Scientist: An arginine sits on a strand near the C-terminal end of our target, a DUF3060 domain-containing protein from Mycolicibacterium, and I want to know how an antibody Fv fits that surface.

The target sequence is MVAGLLTVPLAVGAPHAAAVNDDTHIVGTGVTQTLDCHGGTLFVNGSGNNITAFGTCWAVTVQGSSNTVIADTIINDVTAYGFNQTVIFHNGDPALIDVGHQLGLGNRLNKIP

The starting Fv is VH: QVQLQESGAEVMKPGASVKISCKATGYTISQFFLEWVKQRPGHGLEWIGEINADIHHIYYNEKFKGKATFTADTSSNTAYMQLSSLTSEDSAVYYCARENSPLDYWGQGTTLTVSS VL: DIELTQSPATLSVTPGDSVSLSCRASQSVSTQLHWYQQKSHESPRLLIKYTSQSESGIPSRFSGSGSGTDFTLSINSVETEDFGMYFCQQDYYAPFTFGGGTKLEIK

The two are predicted to dock like this:
């Protein structure tokens, strides 16, 4: 992660209630973390990561394999790329976009109040 | 080959407790959500809830909170459901099933009969 | 809870007939509606996932359609091995729920 650690700059002064620049990026393998989205988008890239997101996320995007996100509130969308991804949320009515489900890639996107 | 093997049929008296096992072969049980489903004769299927041991997730359908308790033993690759304070309403076939978008492998079912 | 209402409760048909089974949700489940077959004395078997995607090994005579609240399982040219119960399931919004089932039986 030297010079190319993250290609997405940290949001400065952006509102959290919309598609804002104050996004959170998780990049790794087997990362277990609890965080607050602060109204931004949560990106999870890698394999076997387990993320608990409290507060409100604008969106959740997972890429790679076998990542799990349990979120409190998601507003706009949940998007899964890759396979064996899990995104569970308790509140909100986001669009659920499973890019790979037509190929039987085992992604799971659910609301569990 | 993925397979879920449940414990055998049980005949129990009202007020007792029973523990149903679900042993996985062909995959590691803690890597997927494992769901439990109740089927009464002549009724549909009822979702009891689910467990994923790797992420320490357990969720119960409100209807079964206090009735059902899920555990898993990763060393034996086996999940368990305990049903407490049995009544005749608990007489049913109980399935464990692997969640892989959606329920792709099911146990053979455990028949529970609760009678005096 | 999201209620799934299957109709008809029973379909009596002759092998070779084509049939449609209905599943209606009390609120939108998007495309997260799945179909299972359960033959007598067997566990349920996944047929169709996400409304219209066949599970591996399922005969092509089974197909699914719909979205939102109205879903259909179609069986083109019923075979004798197809008789049994058919259940729809939603896993969009917990508690996850199943329909009451449609029994497909020989006429």
């Amino acid at each position: 992660m030297v010079a190319g650690l993250l290609t997405v700059p940290l949001a400065v002064g952006a509102p959290h209630a919309a598609a804002v620049n104050d996004d959170t990026h998780i990049v790794g393998t087997g990362v277990t973390q609890t965080l607050d989205c602060h109204g931004g988008t949560l990106f999870v890239n890698g394999s076997g990561n387990n993320i608990t997101a409290f507060g409100t996320c604008w969106a959740v995007t997972v890429q790679g394999s076998s990542n799990t996100v349990i979120a409190d509130t998601i507003i706009n969308d949940v998007t899964a790329y890759g396979f064996n991804q899990t995104v569970i949320f308790h509140n909100g009515d986001p669009a659920l976009i499973d890019v790979g489900h037509q190929l039987g890639l085992g992604n799971r996107l659910n609301k569990i109040p | 080959q993925v397979q879920l093997q449940e414990s055998g049929a049980e005949v129990m008296k009202p007020g007792a407790s029973v523990k149903i096992s679900c042993k996985a072969t062909g995959y590691t049980i803690s890597q997927f959500f494992l769901e439990w489903v109740k089927q009464r004769p002549g009724h549909g299927l009822e979702w009891i809830g689910e467990i994923n041991a790797d992420i320490h997730h357990i969720y119960y359908n409100e209807k079964f909170k206090g009735k059902a308790t899920f555990t898993a033993d990763t060393s034996s690759n086996t999940a368990y459901m305990q049903l407490s304070s049995l009544t005749s309403e608990d007489s049913a076939v109980y399935y464990c099933a692997r969640e892989n978008s959606p329920l792709d492998y099911w146990g053979q079912g455990t028949t529970l009969t609760v009678s005096s | 809870d999201i209620e799934l209402t299957q109709s008809p409760a029973t379909l009596s048909v002759t092998p070779g007939d084509s049939v449609s089974l209905s599943c209606r949700a009390s609120q939108s489940v998007s495309t997260q509606l799945h179909w299972y077959q359960q033959k007598s004395h067997e566990s349920p078997r996944l047929l169709i996932k996400y409304t219209s995607q066949s599970e591996s090994g399922i005969p092509s005579r089974f197909s699914g359609s719909g979205s939102g609240t109205d879903f259909t399982l179609s069986i083109n040219s019923v075979e004798t091995e197809d008789f049994g119960m058919y259940f729809c399931q939603q896993d969009y919004y917990a508690p996850f729920t199943f329909g009451g089932g449609t029994k497909l039986e020989i006429k």

Colleague: Every structure and verdict on binding here comes from computation, with no measurement behind it. Numbering runs sequentially along each chain. Antibody residues are marked heavy or light, and the rest are the target's. Each step is compared with the working design, the best so far.

Scientist: Can I order light D91Y without risking binding?

Colleague: Yes, predicted binding improves greatly. The starting Fv has no reliable placement, whereas light Tyr91, in CDR-L3, lies against Arg108 and Asn110 and hydrogen-bonds to Asn110 through its own backbone. A broad, neutral ring probably suits these side chains better than a short acid. This becomes the working design.

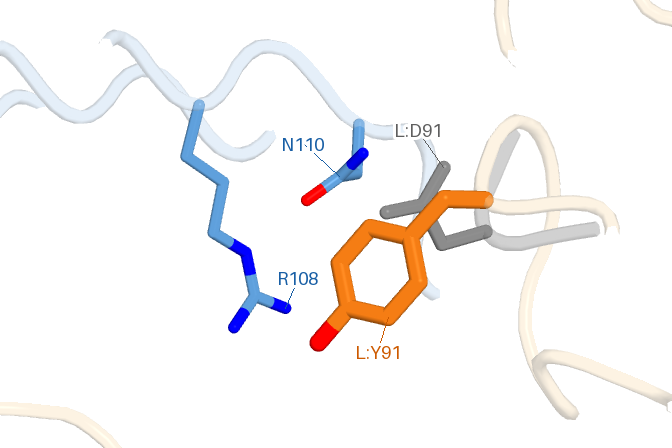
Light D91Y, with the old side chain in gray, the new one in orange, and target Arg108 and Asn110 in blue. Throughout, dashed lines are the polar contacts of just the one model drawn; a bond that most other predictions lack is treated as absent in the text.

Scientist: In short, what is the expected effect of light Y93D/A94V?

Colleague: It is expected to diminish binding sharply. In CDR-L3, light Tyr93 rests against Lys111 and Pro113, while light Ala94 touches Ile112 and forms a backbone-to-backbone hydrogen bond with Lys111. The variant has no dependable pose. Losing the ring or crowding that bond with a branched valine could be responsible. Neither swap stays.

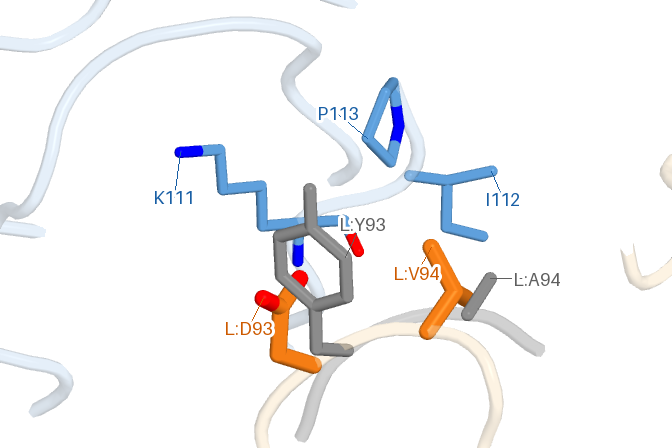
Light Y93D/A94V beside target Lys111, Ile112 and Pro113.

Scientist: Which way does heavy S101A shift affinity?

Colleague: Neither way; predicted affinity is about unchanged. Heavy Ser101, in CDR-H3, touches Gly106 and hydrogen-bonds to the Asn107 backbone. Alanine gives up the bond but sits against both loop residues, so that bond seems dispensable. The serine remains.

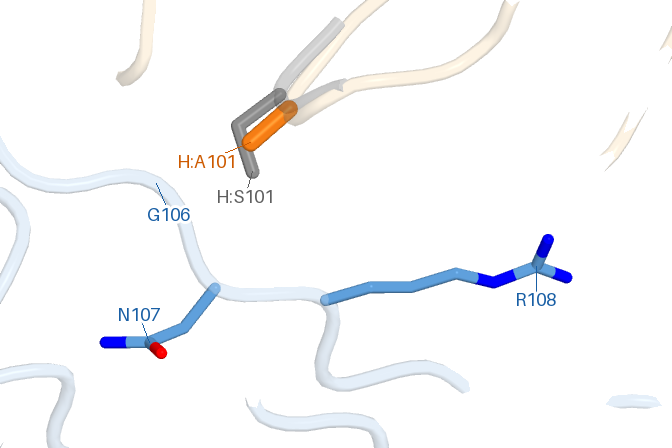
Heavy S101A near target Gly106, Asn107 and Arg108.

Scientist: Would heavy H57F/light Q53L lose grip on the target?

Colleague: No, its modelled grip tightens. In CDR-H2, heavy His57 only grazes Ile88 and Ile112, whereas phenylalanine settles against both and Ile70, a natural match for these greasy strand residues. In CDR-L2, light Leu53 stays against the helix residue His101 but gives up the glutamine's hydrogen bonds to it. Both swaps carry forward, sharing the credit.

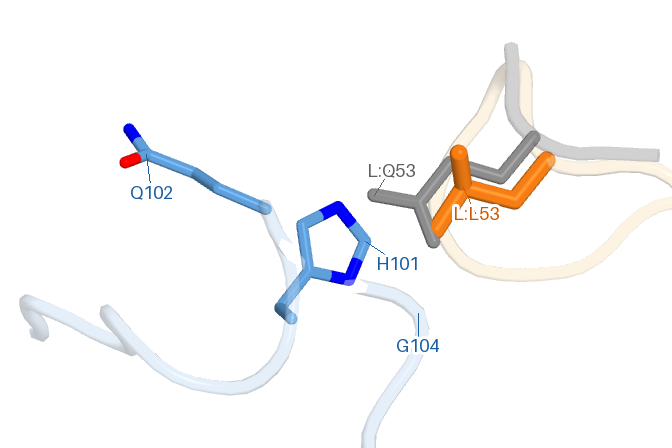
Light Q53L near target His101, Gln102 and Gly104.

Scientist: What happens to binding with light F96W?

Colleague: It is predicted to go down. Light Phe96, in CDR-L3, lies against Asn110 and Ile112. Tryptophan does the same, and light Tyr91 even gains a hydrogen bond to Arg108, so the contacts don't explain the drop. The phenylalanine stays.

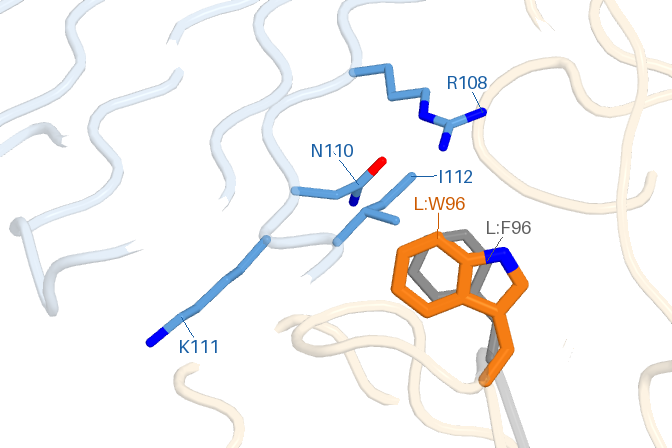
Light F96W with target Arg108, Asn110, Lys111 and Ile112.

Scientist: Is light Y92F/Y93F safe to order?

Colleague: No, predicted binding drops. Both rings keep their partners, Leu96 for light 92 and Lys111 and Pro113 for light 93, and the backbone bond from light 92 to Lys111 survives. Without its hydroxyl, though, light 92 cannot hydrogen-bond to Asp93. That may be the cost, although the swaps come together. Both tyrosines remain.

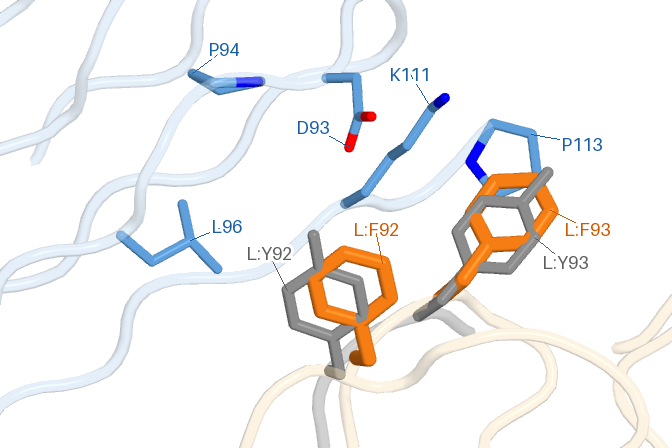
Light Y92F/Y93F among target Asp93, Pro94, Leu96, Lys111 and Pro113.

Scientist: Briefly, what should I expect from light L53P/F96L?

Colleague: Expect diminished binding. Proline at light 53 loses steady contact with His101, and leucine at light 96 loses it with Asn110 and Ile112. Light Gln32 also gives up a hydrogen bond to the Leu109 backbone. The smaller side chains probably fall short of the surface, and neither is kept.

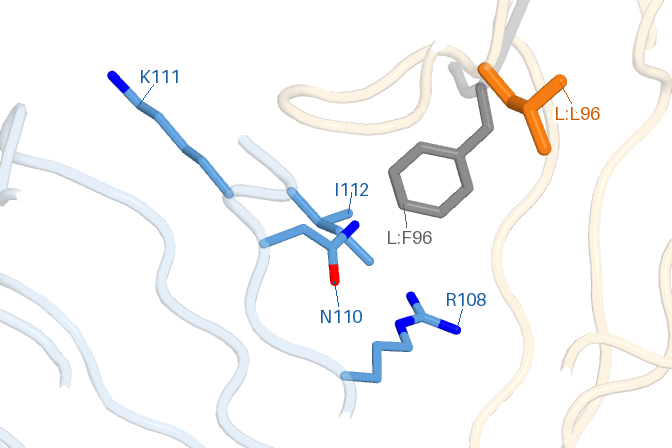
Light F96L near target Arg108, Asn110, Lys111 and Ile112.

Scientist: Predict the direction in which light Y91L moves affinity.

Colleague: Neither up nor down; computed affinity is much the same. Leucine keeps the backbone hydrogen bond to Asn110 but lacks the tyrosine's packing against Arg108 and Asn110. So the ring seems inessential here, and another bulky, uncharged side chain may do. The working design keeps tyrosine.

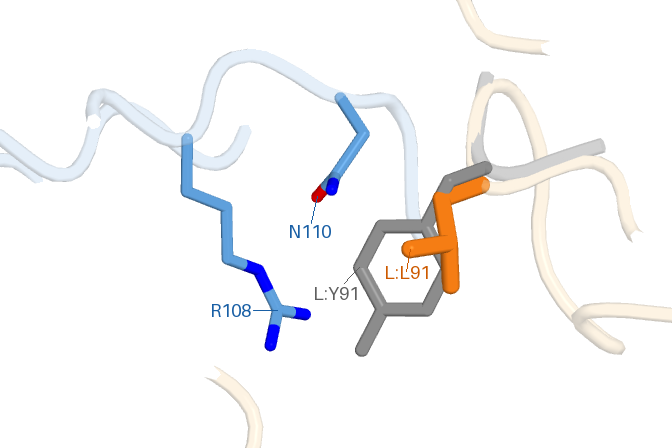
Light Y91L beside target Arg108 and Asn110.

Scientist: Would light A94G loosen the hold?

Colleague: No, the predicted hold tightens. Glycine gives up the alanine's contact with Ile112 but preserves the backbone bond to Lys111. Light Tyr93 now reaches Ile112 and heavy Tyr59 meets Pro113, though light Tyr91 loses its backbone bond to Asn110. Removing the methyl group may let neighboring rings settle around the target's tail. This swap joins the working design.

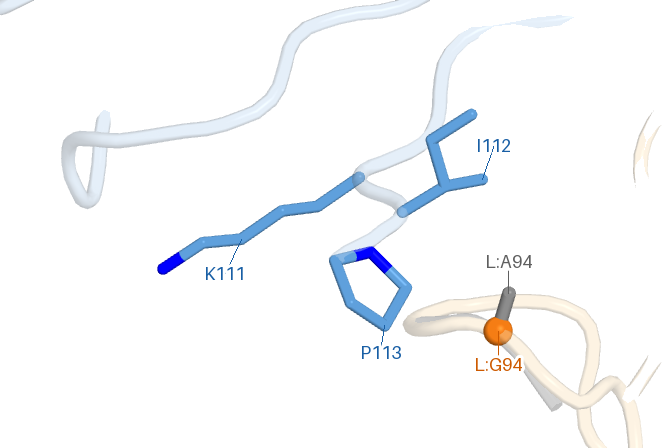
Light A94G next to target Lys111, Ile112 and Pro113.

Scientist: What does heavy D54K/light Y91S do to binding?

Colleague: It likely goes down in the model. Heavy Asp54, in CDR-H2, has no lasting contact, and lysine merely brushes Asn50. Serine at light 91 gives up the packing against Arg108 and just grazes Asn110. Light Phe96 picks up Arg108, but heavy Phe57 and light Tyr93 lose Ile112, and heavy Tyr59 loses Pro113. This step alone cannot divide the blame, and both swaps are dropped.

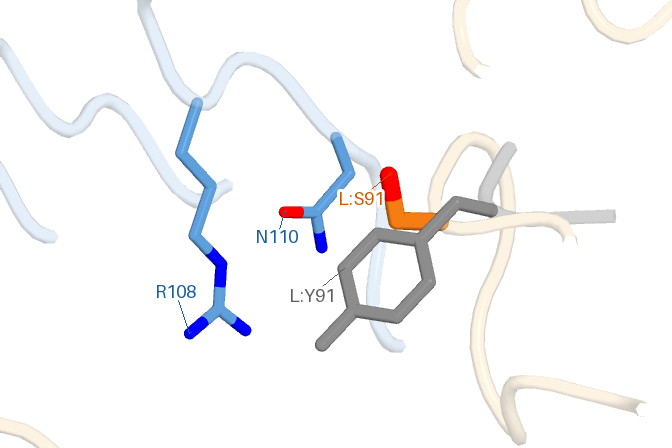
Light Y91S near target Arg108 and Asn110.

Scientist: With glycine at light 94, can I order light F96W without losing binding?

Colleague: No, binding is predicted to fall. Tryptophan meets Asn110 and Ile112 just as phenylalanine does. Light Tyr91 regains its backbone bond to Asn110 but comes off Arg108, and heavy Tyr59 leaves Pro113. The larger ring may unsettle its neighbors, so it is not adopted.

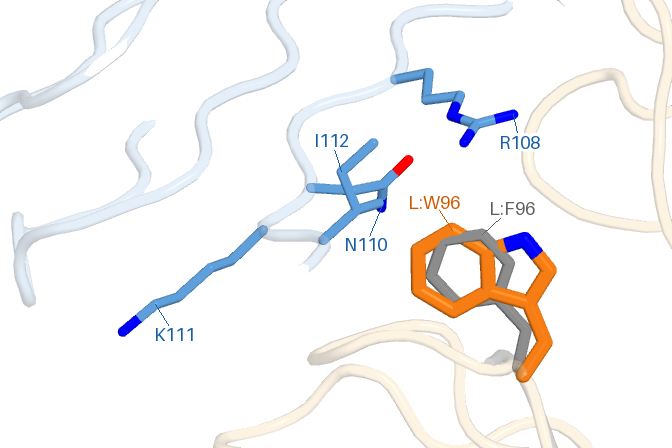
Light F96W beside target Arg108, Asn110, Lys111 and Ile112.

Scientist: What is the short answer on heavy E50S/light Y50W?

Colleague: It is expected to diminish binding greatly. Heavy Glu50, in CDR-H2, forms a salt bridge with Arg108, which serine hardly reaches. In CDR-L2, tryptophan keeps the contact of light Tyr50 with His101 but loses its hydrogen bond to the Asn107 backbone. Heavy Glu35 pairs with Arg108 instead, apparently without making up the loss. Either swap could be costly, and neither stays.

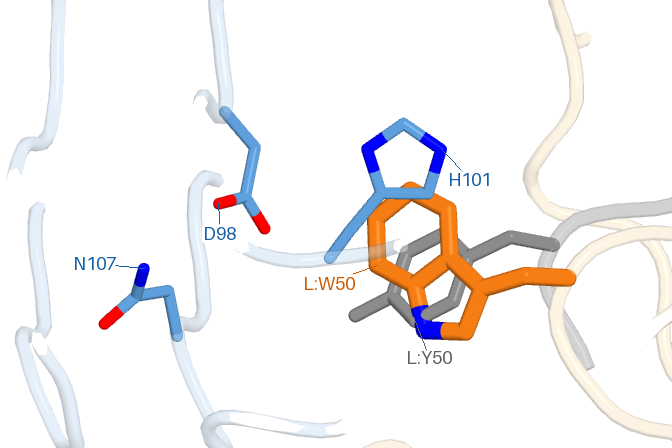
Light Y50W near target Asp98, His101 and Asn107.

Scientist: In which direction does light G94V/F96E take affinity?

Colleague: Steeply downward, by prediction. Light Gly94 bonds to the Lys111 backbone and light Phe96 covers Asn110 and Ile112, but the variant cannot be placed reliably. A charge beside Ile112 is plausibly unwelcome. Valine at light 94 also appears in the earlier variant that loses its pose, which makes it suspect, though it has company both times. The working design stands.

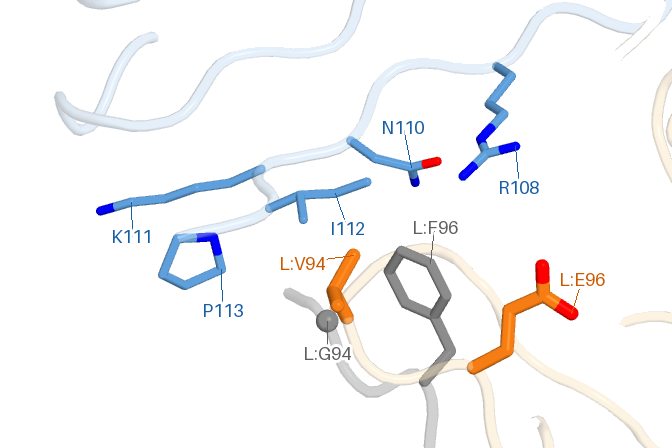
Light G94V/F96E with target Arg108, Asn110, Lys111, Ile112 and Pro113.

Scientist: If heavy S101T/light S52D were made, would its grip slip?

Colleague: No, the computed grip tightens. Threonine at heavy 101 trades the serine's Gly106 contact and Asn107 backbone bond for a hydrogen bond to Asn84 and packing against Asn84 and Asn107. Light Ser52, in CDR-L2, has no steady partner, whereas aspartate hydrogen-bonds to His101. Heavy Phe33 also gains Thr68, and light Tyr50 engages His101 and Asn107 more fully. Either new polar contact could help, and both swaps carry forward.

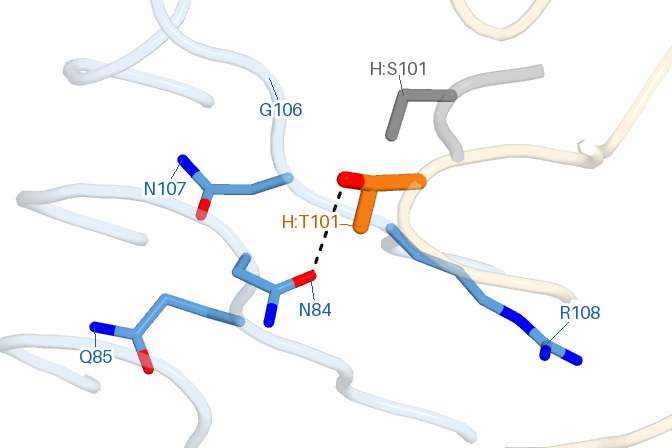
Heavy S101T among target Asn84, Gln85, Gly106, Asn107 and Arg108.

Scientist: What becomes of binding with light Q32N?

Colleague: It is predicted to go down a long way. Light Gln32, in CDR-L1, hydrogen-bonds to the Asn107 backbone. Asparagine carries the same amide on a shorter arm and only skims Leu109, so reach seems to matter. Heavy Thr101 also loses its bond to Asn84, heavy Phe33 loses Thr68, and heavy Tyr59 loses Pro113. The glutamine stays.

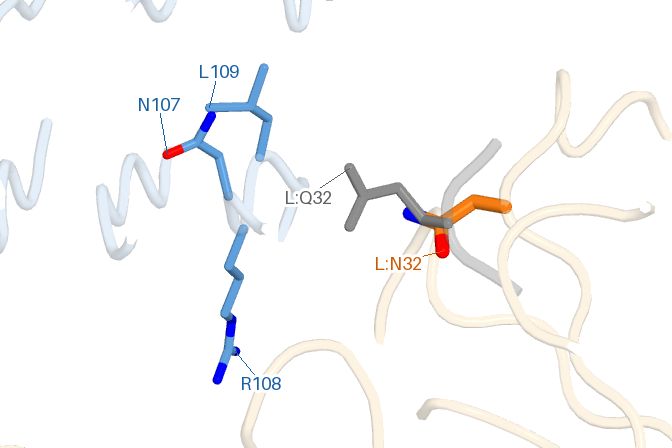
Light Q32N near target Asn107, Arg108 and Leu109.

Scientist: On the present working design, is light F96W a safe order?

Colleague: No, modelled binding drops. The contacts with Asn110 and Ile112 persist, and hydrogen bonds appear from light Gln32 to the Leu109 backbone and from the light Tyr91 backbone to Asn110. But light Tyr93 leaves Ile112 and heavy Tyr59 leaves Pro113. Tryptophan fares worse in each background, which suggests phenylalanine is the better size, and we keep it.

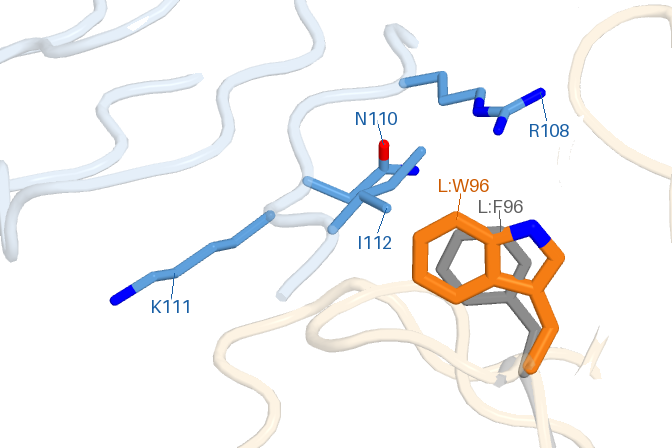
Light F96W alongside target Arg108, Asn110, Lys111 and Ile112.

Scientist: What effect do you expect from light Y91S by itself?

Colleague: I expect weaker binding. Serine loses the tyrosine's contact with Arg108 and scarcely meets Asn110. Light Phe96 takes up Arg108, while heavy Phe57 and light Tyr93 lose Ile112 and heavy Tyr59 loses Pro113, as in the earlier pairing. Since leucine is tolerated and aspartate gives no reliable pose, bulk at light 91 probably supports the surrounding interface. Tyrosine stays.

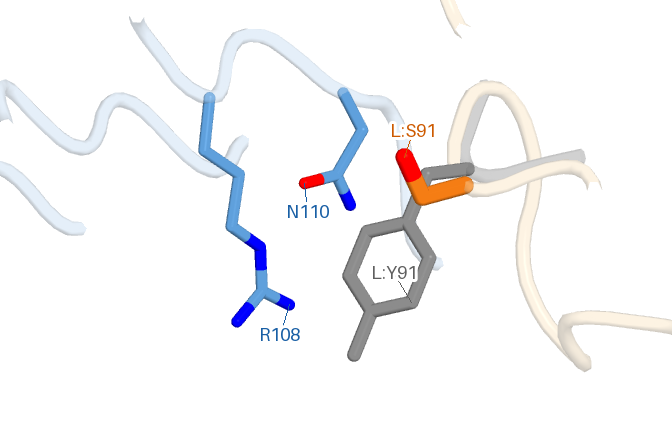
Light Y91S beside target Arg108 and Asn110.

Scientist: So which design is best overall?

Colleague: The one with heavy H57F/S101T and light S52D/Q53L/D91Y/A94G. It has a confident modelled interface and is predicted to bind far better than the start.

Its sequence is VH: QVQLQESGAEVMKPGASVKISCKATGYTISQFFLEWVKQRPGHGLEWIGEINADIHFIYYNEKFKGKATFTADTSSNTAYMQLSSLTSEDSAVYYCARENTPLDYWGQGTTLTVSS VL: DIELTQSPATLSVTPGDSVSLSCRASQSVSTQLHWYQQKSHESPRLLIKYTDLSESGIPSRFSGSGSGTDFTLSINSVETEDFGMYFCQQYYYGPFTFGGGTKLEIK

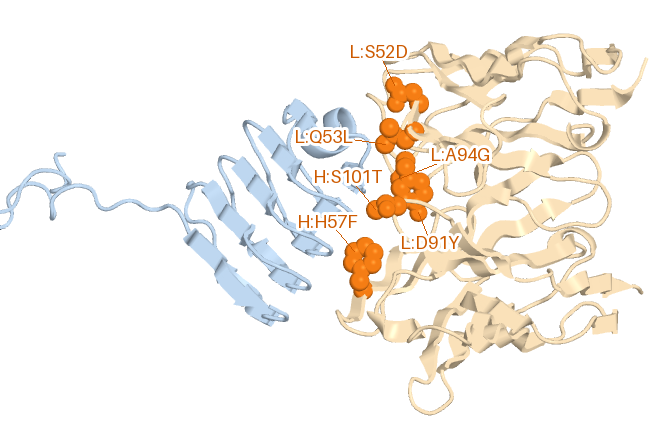
The whole final complex, with the target in pale blue, the Fv in pale orange and the side chains that differ from the start as orange spheres.

Scientist: What does this target want from a binder?

Colleague: The predictions favor surrounding Arg108 with acids and rings: heavy Glu50 and Glu99 form salt bridges to it, while light Tyr50 and Tyr91 lie against it. They also favor aromatic cover for the strands and tail, with heavy Phe33 over Thr68, Thr86 and Ile88, and heavy Phe57, heavy Tyr59, light Tyr93 and light Phe96 around Ile112. Light Tyr92 and Gly94 pair with the Lys111 backbone, and glycine does better there than alanine.

Around the helix and loops, the predictions favor polar groups with enough reach: light Gln32 to the Asn107 backbone, light Asp52 to His101 and heavy Thr101 to Asn84, with light Leu53 adding nonpolar contact at His101.

They argue against serine or aspartate at light 91, tryptophan at light 96 and a shorter amide at light 32. On the less certain evidence of paired swaps, they also discourage valine at light 94, leucine or glutamate at light 96, proline at light 53, and replacing heavy Glu50 or light Tyr50, Tyr92 and Tyr93.